The target was a Microbacterium protein annotated as containing a resolvase/invertase-type recombinase catalytic domain, and the sequence used may cover only one domain. Its binding site lay on helices that mix small, hydrophobic and charged side chains.

Target sequence: MYSFALDQYGGSAQAWGRALAHREVADAIATLEQAGATLVSLVDATDWRSEGFRALHEMLARVRDDTGAQVGSLRIRQWELEGSE

Starting antibody Fv: VH: QVQLVESGGGVVRPGRSLRLSCAASGFTVGIYYMNWVRQAPGKGLEWVAYILNIGGKKYYRDSVKGRFTISRDDSKNTLYLQMNSLRTEDTAVYYCARLHYYFVSPSIPAFTIDVWGLGTTVTVSS VL: DIVMTQSPLSLSVTPGEPASISCRSSQSLLHSDGKTYFDWYLQKPGHSPQLLIYLVSNRASGVPDRFSGSGSGTEYTLKISRVEAEDVGVYYCMQIWRGIITFGQGTKLEIK

The predicted pose of the binder on its target:
Amino acid sequence: MYSFALDQYGGSAQAWGRALAHREVADAIATLEQAGATLVSLVDATDWRSEGFRALHEMLARVRDDTGAQVGSLRIRQWELEGSE
Amino acid sequence: QVQLVESGGGVVRPGRSLRLSCAASGFTVGIYYMNWVRQAPGKGLEWVAYILNIGGKKYYRDSVKGRFTISRDDSKNTLYLQMNSLRTEDTAVYYCARLHYYFVSPSIPAFTIDVWGLGTTVTVSS
Amino acid sequence: DIVMTQSPLSLSVTPGEPASISCRSSQSLLHSDGKTYFDWYLQKPGHSPQLLIYLVSNRASGVPDRFSGSGSGTEYTLKISRVEAEDVGVYYCMQIWRGIITFGQGTKLEIK
């Protein structure tokens, strides 16, 4: 659904655009945080007590860290959106 | 073995330019938020600039805006700081630093500088 | 910009005695996500800084349990329950707010 054709209400269109961006960023963060929580558990479960899991453990730790980096970028953008109001 | 090595420091007169480089090994700079942090002789740490991993948006402290440009070359895994119109107050050791947002546990994210370079010295004097 | 003010700027401690370092921010550091992105760093003589405490109170890997962090809002404290010779250096608080990083001025810790 679209609502960006409100040019005669320019201030309202800007507010709507910011509100939609804020929701989309918040939704993305929530999804990635759920993935991050799962990855933390998998990294713990593949603890290298067993040498056979070392490569999997390291790969999962990299994916956890990459996921975190994406959340951090989204958090910065979220905070910027909060500041622009 | 994660490492950051700075280069390009030197002694220059006010008004001149220098370009600092930071070569990264053991990780890909484009994934993280790469920073420059400086430390004037006998003084504390002062954040200078960073560049976002996604989109490459750049952030600067007010005192260097318009004079300094942070950039990265992902193909060379290298961070840069172009410093123009240098002033004596820019004299410092410049550290390259990796800022990372990552999960330590499901409810505890870290958002912290976890890797620091060795530093390169910039001296601006007449 | 947020100003981070450390106190004291220098302290001299007898080995085995406690030490306390304060950091005050010019505004609340509580983000909308309920977190406070506030760290402590130690720069030992001749070295780059190293992470000590993150998210106010969490010790970084390898940091002894004699280090503890606390605080909220605008007031934060680093405590060392029993100072050792290896703790000598300059301690910095750091915060991240809307992508802007600010350090305190530093607190130099020396052994008497």

All structures and binding effects described here were computed, and none was measured in an experiment. Residues are numbered sequentially along each chain.

The first variant combined heavy-chain F103W and S105I with light-chain Y37I, and was predicted to bind worse than the start. Heavy-chain F103, in CDR-H3, had nestled among target E33, G36, R64, T67, G68 and V71, while light-chain Y37 had rested on target W79. The variant could not be placed reliably on the target, so its contacts offered no explanation.

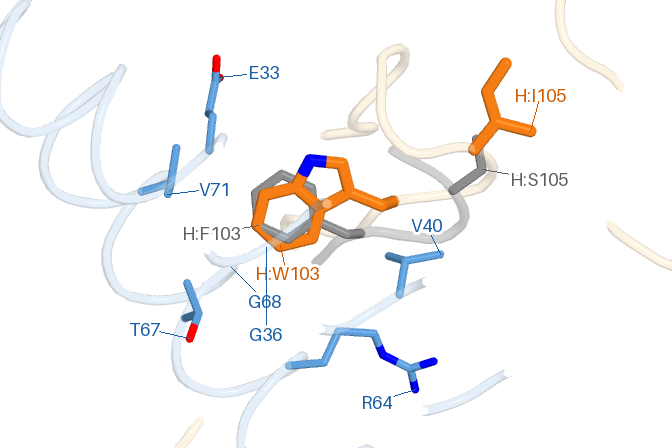
Heavy-chain F103W and S105I are shown near target E33, G36, V40, R64 and G68, with old side chains gray, new ones orange and target residues blue. Each close-up shows one of several predicted models, with close polar atoms joined by dashes; the text follows the consensus of the predictions, so the two can differ.

Heavy-chain N53G and Y102H, also made on the start, came out ahead in the prediction and gave the new running best. Both old side chains had only grazed the target. Elsewhere, heavy-chain Y32 gained hydrogen bonds to the backbone of target D65 and D66, and heavy-chain I31 met target A69 as heavy-chain Y33 left it. The benefit may have come indirectly, from the loops settling differently.

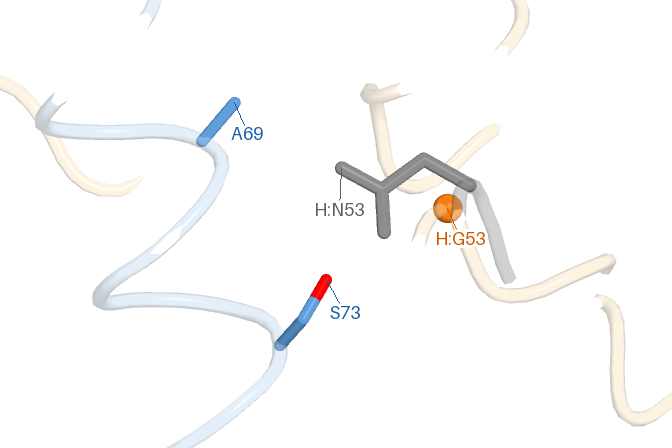
Heavy-chain N53G is shown beside target A69 and S73.

Heavy-chain I31V with Y101D was predicted to weaken binding greatly. Heavy-chain Y101 had hydrogen-bonded to target E33. The aspartate lost that bond, though it formed a salt bridge with target R75, and the valine lost contact with target A69. A negative charge near E33, along with the missing ring, may have outweighed the new bridge.

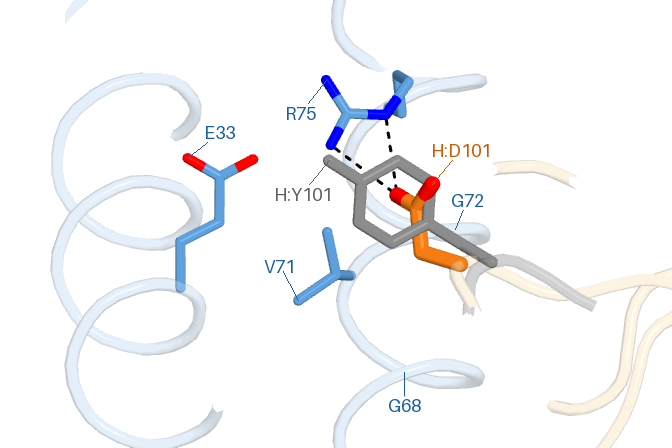
Heavy-chain Y101D is shown among target E33, G68, V71, G72 and R75.

Heavy-chain G55E and Y101R left predicted binding about the same and were not kept. The glutamate formed a salt bridge with target R77, and the arginine formed one with target E33, but hydrogen bonds from heavy-chain H100 and S105 disappeared. Surface salt bridges often yield little, because both charges must shed water to pair.

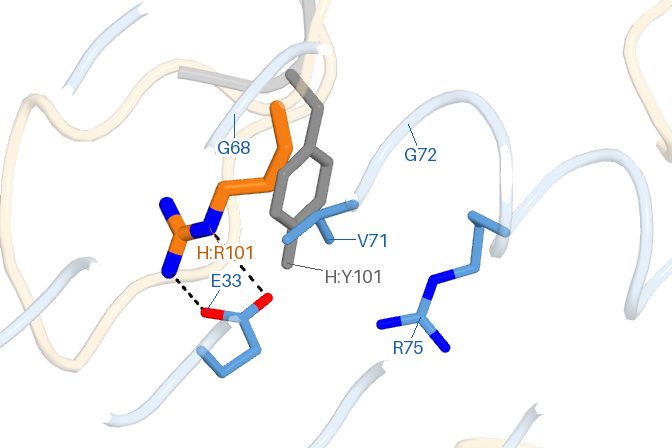
Heavy-chain Y101R is shown with target E33, G68, V71 and R75.

Pairing heavy-chain G55W with light-chain D33E made little difference to the prediction, so the running best stood. The tryptophan lay against target S73 and R77, whereas the longer light-chain acid lost the aspartate's salt bridge to target R75. The gain and loss may have cancelled.

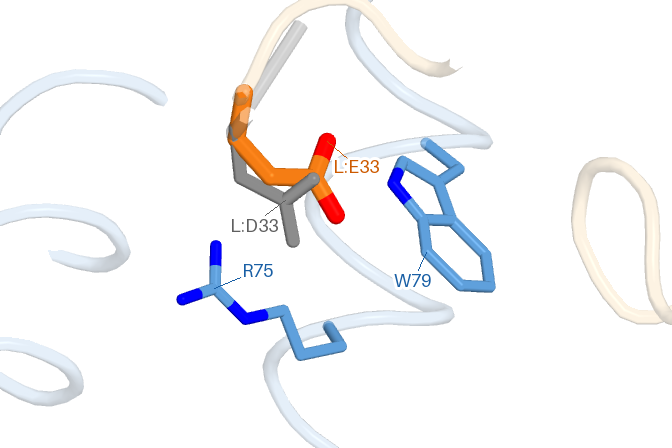
Light-chain D33E is shown near target R75 and W79.

Heavy-chain I54D with light-chain H31N and I96V was predicted to strengthen binding, and all three were carried forward. Heavy-chain I54, in CDR-H2, had touched target Q70, S73 and R77, but the aspartate made no lasting contact. Light-chain N31 stayed against target W79, while light-chain V96 lost a marginal contact with it. These contacts did not explain the improvement.

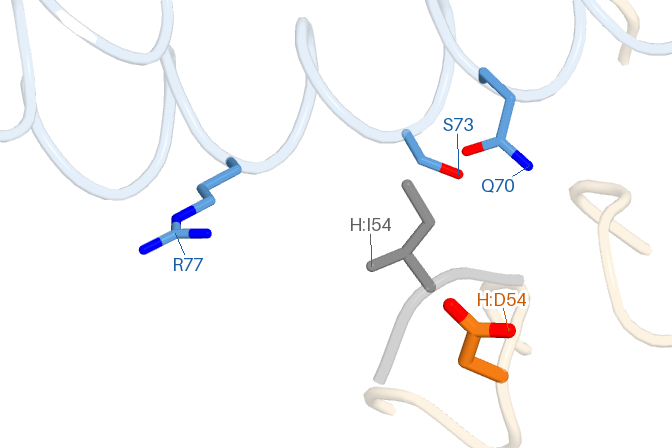
Heavy-chain I54D is shown with target Q70, S73 and R77.

The variant carrying heavy-chain F103L and light-chain R98M came out behind in the prediction. Leucine kept target T67 and G68 but no longer reached E33, G36, R64 or V71. Methionine still lay against target W79, without the arginine's hydrogen bond to its backbone. Either loss could have mattered.

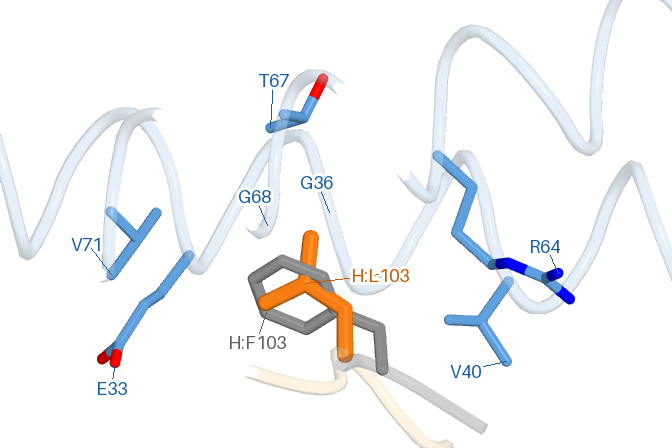
Heavy-chain F103L is shown among target E33, G36, R64, T67, G68 and V71.

Heavy-chain Y33I, together with the light-chain reversion V96I, was expected to help, and this variant became the running best. In CDR-H1, the tyrosine had leaned on target I76, whereas the isoleucine covered target G72 and S73. Heavy-chain Y50 now reached target I76, and heavy-chain L52 reached target S73 and R77. The smaller side chain may have let CDR-H2 settle closer. The restored light-chain I96 only brushed target W79, but its share could not be separated.

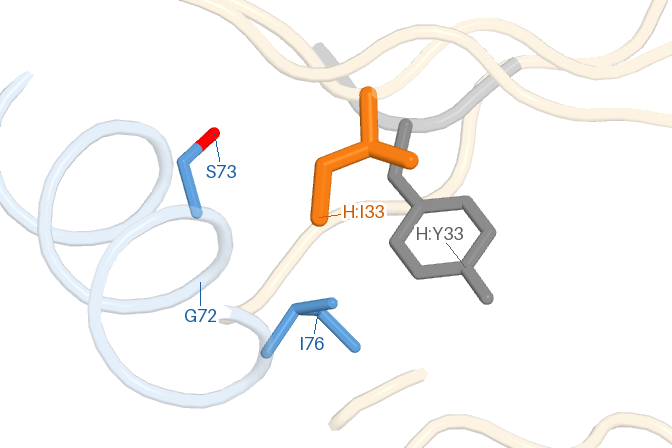
Heavy-chain Y33I is shown beside target G72, S73 and I76.

With heavy-chain I31D and I33Y, the antibody was predicted to bind far worse. Heavy-chain I31 had rested on target D66, so the aspartate put two negative charges together. The returning tyrosine hydrogen-bonded to the backbone of target G72 and S73, but heavy-chain Y32 lost its hold on target D66 and A69. Repulsion plausibly contributed, perhaps compounded by the bulkier ring.

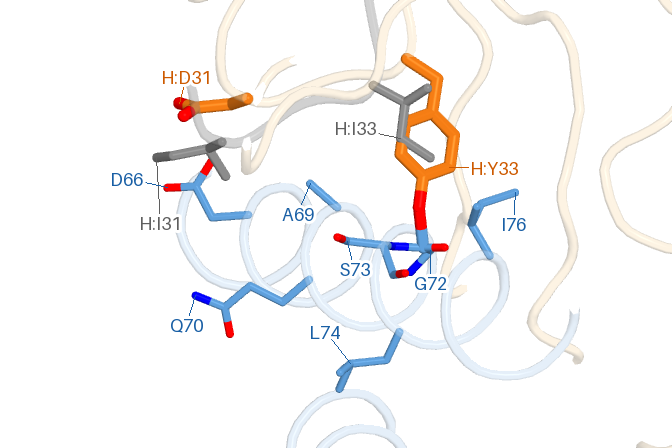
Heavy-chain I33Y and I31D are shown with target D66, A69, G72, S73 and I76.

Heavy-chain Y59L and Y101K with light-chain R98N came out roughly level in the prediction and were not adopted. The tyrosines' hydrogen bonds to target E80 and E33 vanished, as did the arginine's contact with target E82, although the lysine still lay along target V71 and G72. The contacts did not reveal why these losses cost so little.

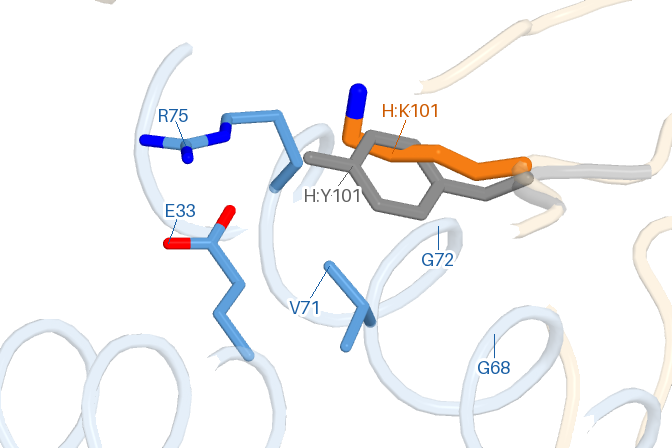
Heavy-chain Y101K is shown among target E33, G68, V71, G72 and R75.

Heavy-chain I31S and H102Q were expected neither to help nor to hurt, leaving the running best in place. Serine gave up the contact with target D66, and glutamine, like the histidine, only skimmed the target. This suggested that the earlier I31D variant had suffered from something other than losing isoleucine.

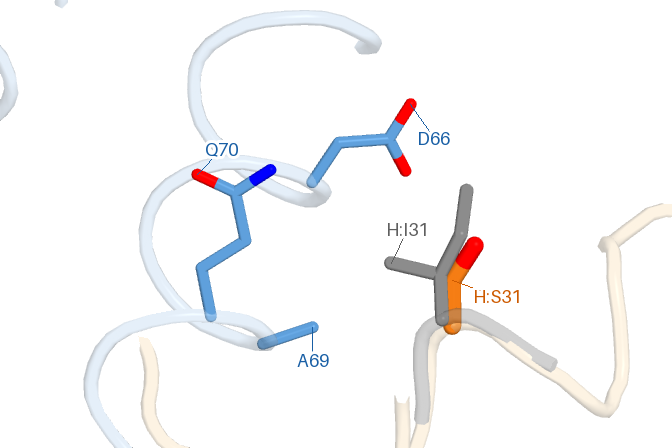
Heavy-chain I31S is shown near target D66, A69 and Q70.

Combining heavy-chain F103L and P106D with light-chain D33N was predicted to weaken binding. Leucine again reached only target T67 and G68, and the new aspartate abandoned the proline's hydrophobic patch at target A37 and V40. The neutral asparagine could not keep the salt bridge to target R75. No single loss could be assigned the blame.

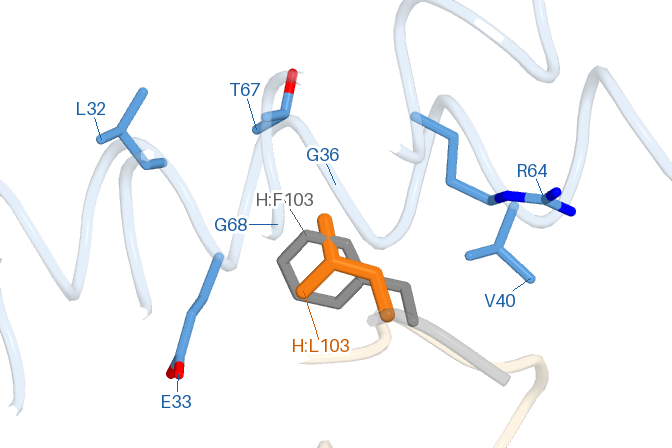
Heavy-chain F103L is shown with target L32, E33, G36, R64, T67 and G68.

Heavy-chain Y32K, L52P and H102F together were expected to hurt. Lysine kept target A69 but lost the tyrosine's hydrogen bond to target D66. Proline gave up most of the leucine's contact with target S73, I76 and R77, and the phenylalanine stayed clear of the target. Heavy-chain K57 also lost its salt bridge to target E80, perhaps because proline reshaped CDR-H2.

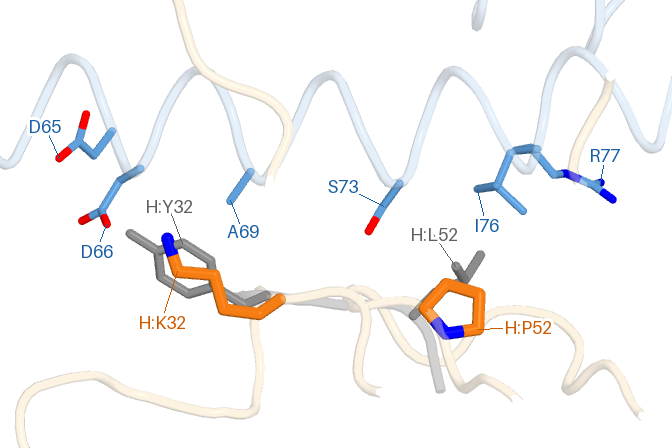
Heavy-chain Y32K and L52P are shown with target D66, A69, S73, I76 and R77.

A variant with heavy-chain Y32A, F103L and S105G fell behind the running best in the prediction. Alanine reached neither target D66 nor A69, and leucine again covered less than phenylalanine. Glycine, like the serine, merely grazed target V40, making the two lost rings the likelier causes.

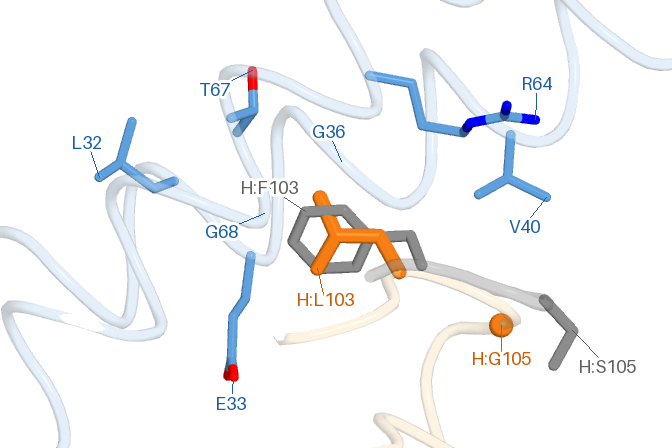
Heavy-chain F103L and S105G are shown near target E33, G36, V40, T67 and G68.

For heavy-chain G53N, Y101F and F103N, predicted binding was far worse. Heavy-chain N53 hydrogen-bonded to target S73, but heavy-chain F101 lacked the hydroxyl that had bonded to target E33. Heavy-chain N103 left the phenylalanine's patch and touched only target V40. A small polar amide was probably a poor substitute for that ring, though the mutation was not tested alone.

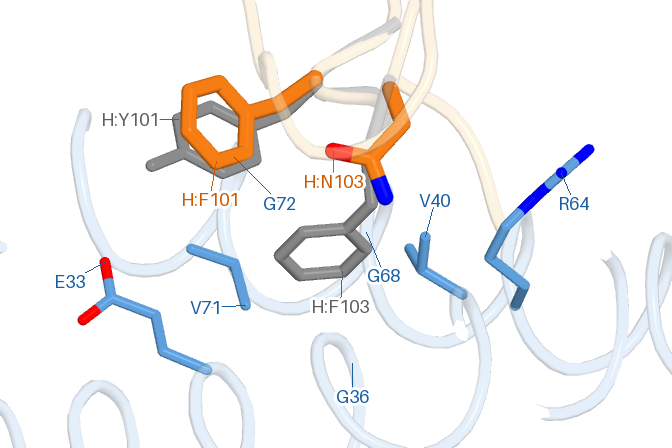
Heavy-chain Y101F and F103N are shown with target E33, G36, V40, R64, V71 and G72.

The overall best design carried heavy-chain Y33I, N53G, I54D and Y102H with light-chain H31N. It was predicted to bind far better than the start, with moderate confidence in the modelled interface.

Final sequence: VH: QVQLVESGGGVVRPGRSLRLSCAASGFTVGIYIMNWVRQAPGKGLEWVAYILGDGGKKYYRDSVKGRFTISRDDSKNTLYLQMNSLRTEDTAVYYCARLHYHFVSPSIPAFTIDVWGLGTTVTVSS VL: DIVMTQSPLSLSVTPGEPASISCRSSQSLLNSDGKTYFDWYLQKPGHSPQLLIYLVSNRASGVPDRFSGSGSGTEYTLKISRVEAEDVGVYYCMQIWRGIITFGQGTKLEIK

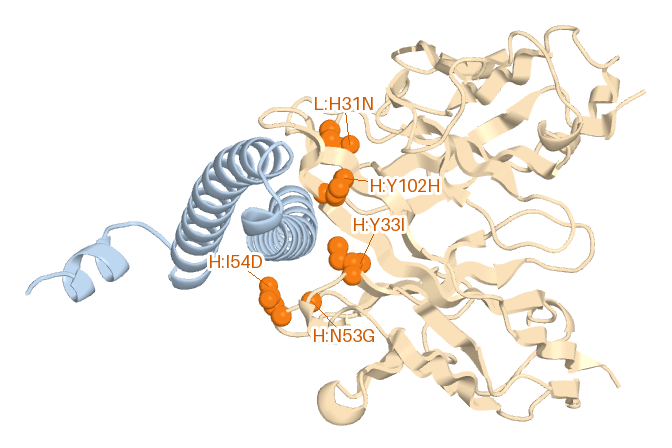
The final complex is shown with the target pale blue, the antibody pale orange and side chains that differ from the start as orange spheres.

The predictions favored a binder that laid hydrophobic side chains over the target's small helical residues and respected the surrounding charges. Phenylalanine was preferred at heavy-chain 103, against target G36, T67 and G68. Every variant replacing it did worse, although each carried other mutations. Heavy-chain 101 accepted tyrosine, arginine or lysine, all long enough to lie along target V71. The favored combination also had heavy-chain Y32 bonding to target D66, aliphatic heavy-chain I33 and L52 around target S73, and heavy-chain P106 on target A37 and V40. Light-chain D33 paired with target R75, while light-chain N31, Y37 and R98 joined heavy-chain F111 around target W79.

The predictions argued against aspartate at heavy-chain 31 or 101, near target D66 and E33, and against combinations that removed the heavy-chain Y32 ring or put proline at heavy-chain 52. They favored preserving the existing fit over adding salt bridges at its expense.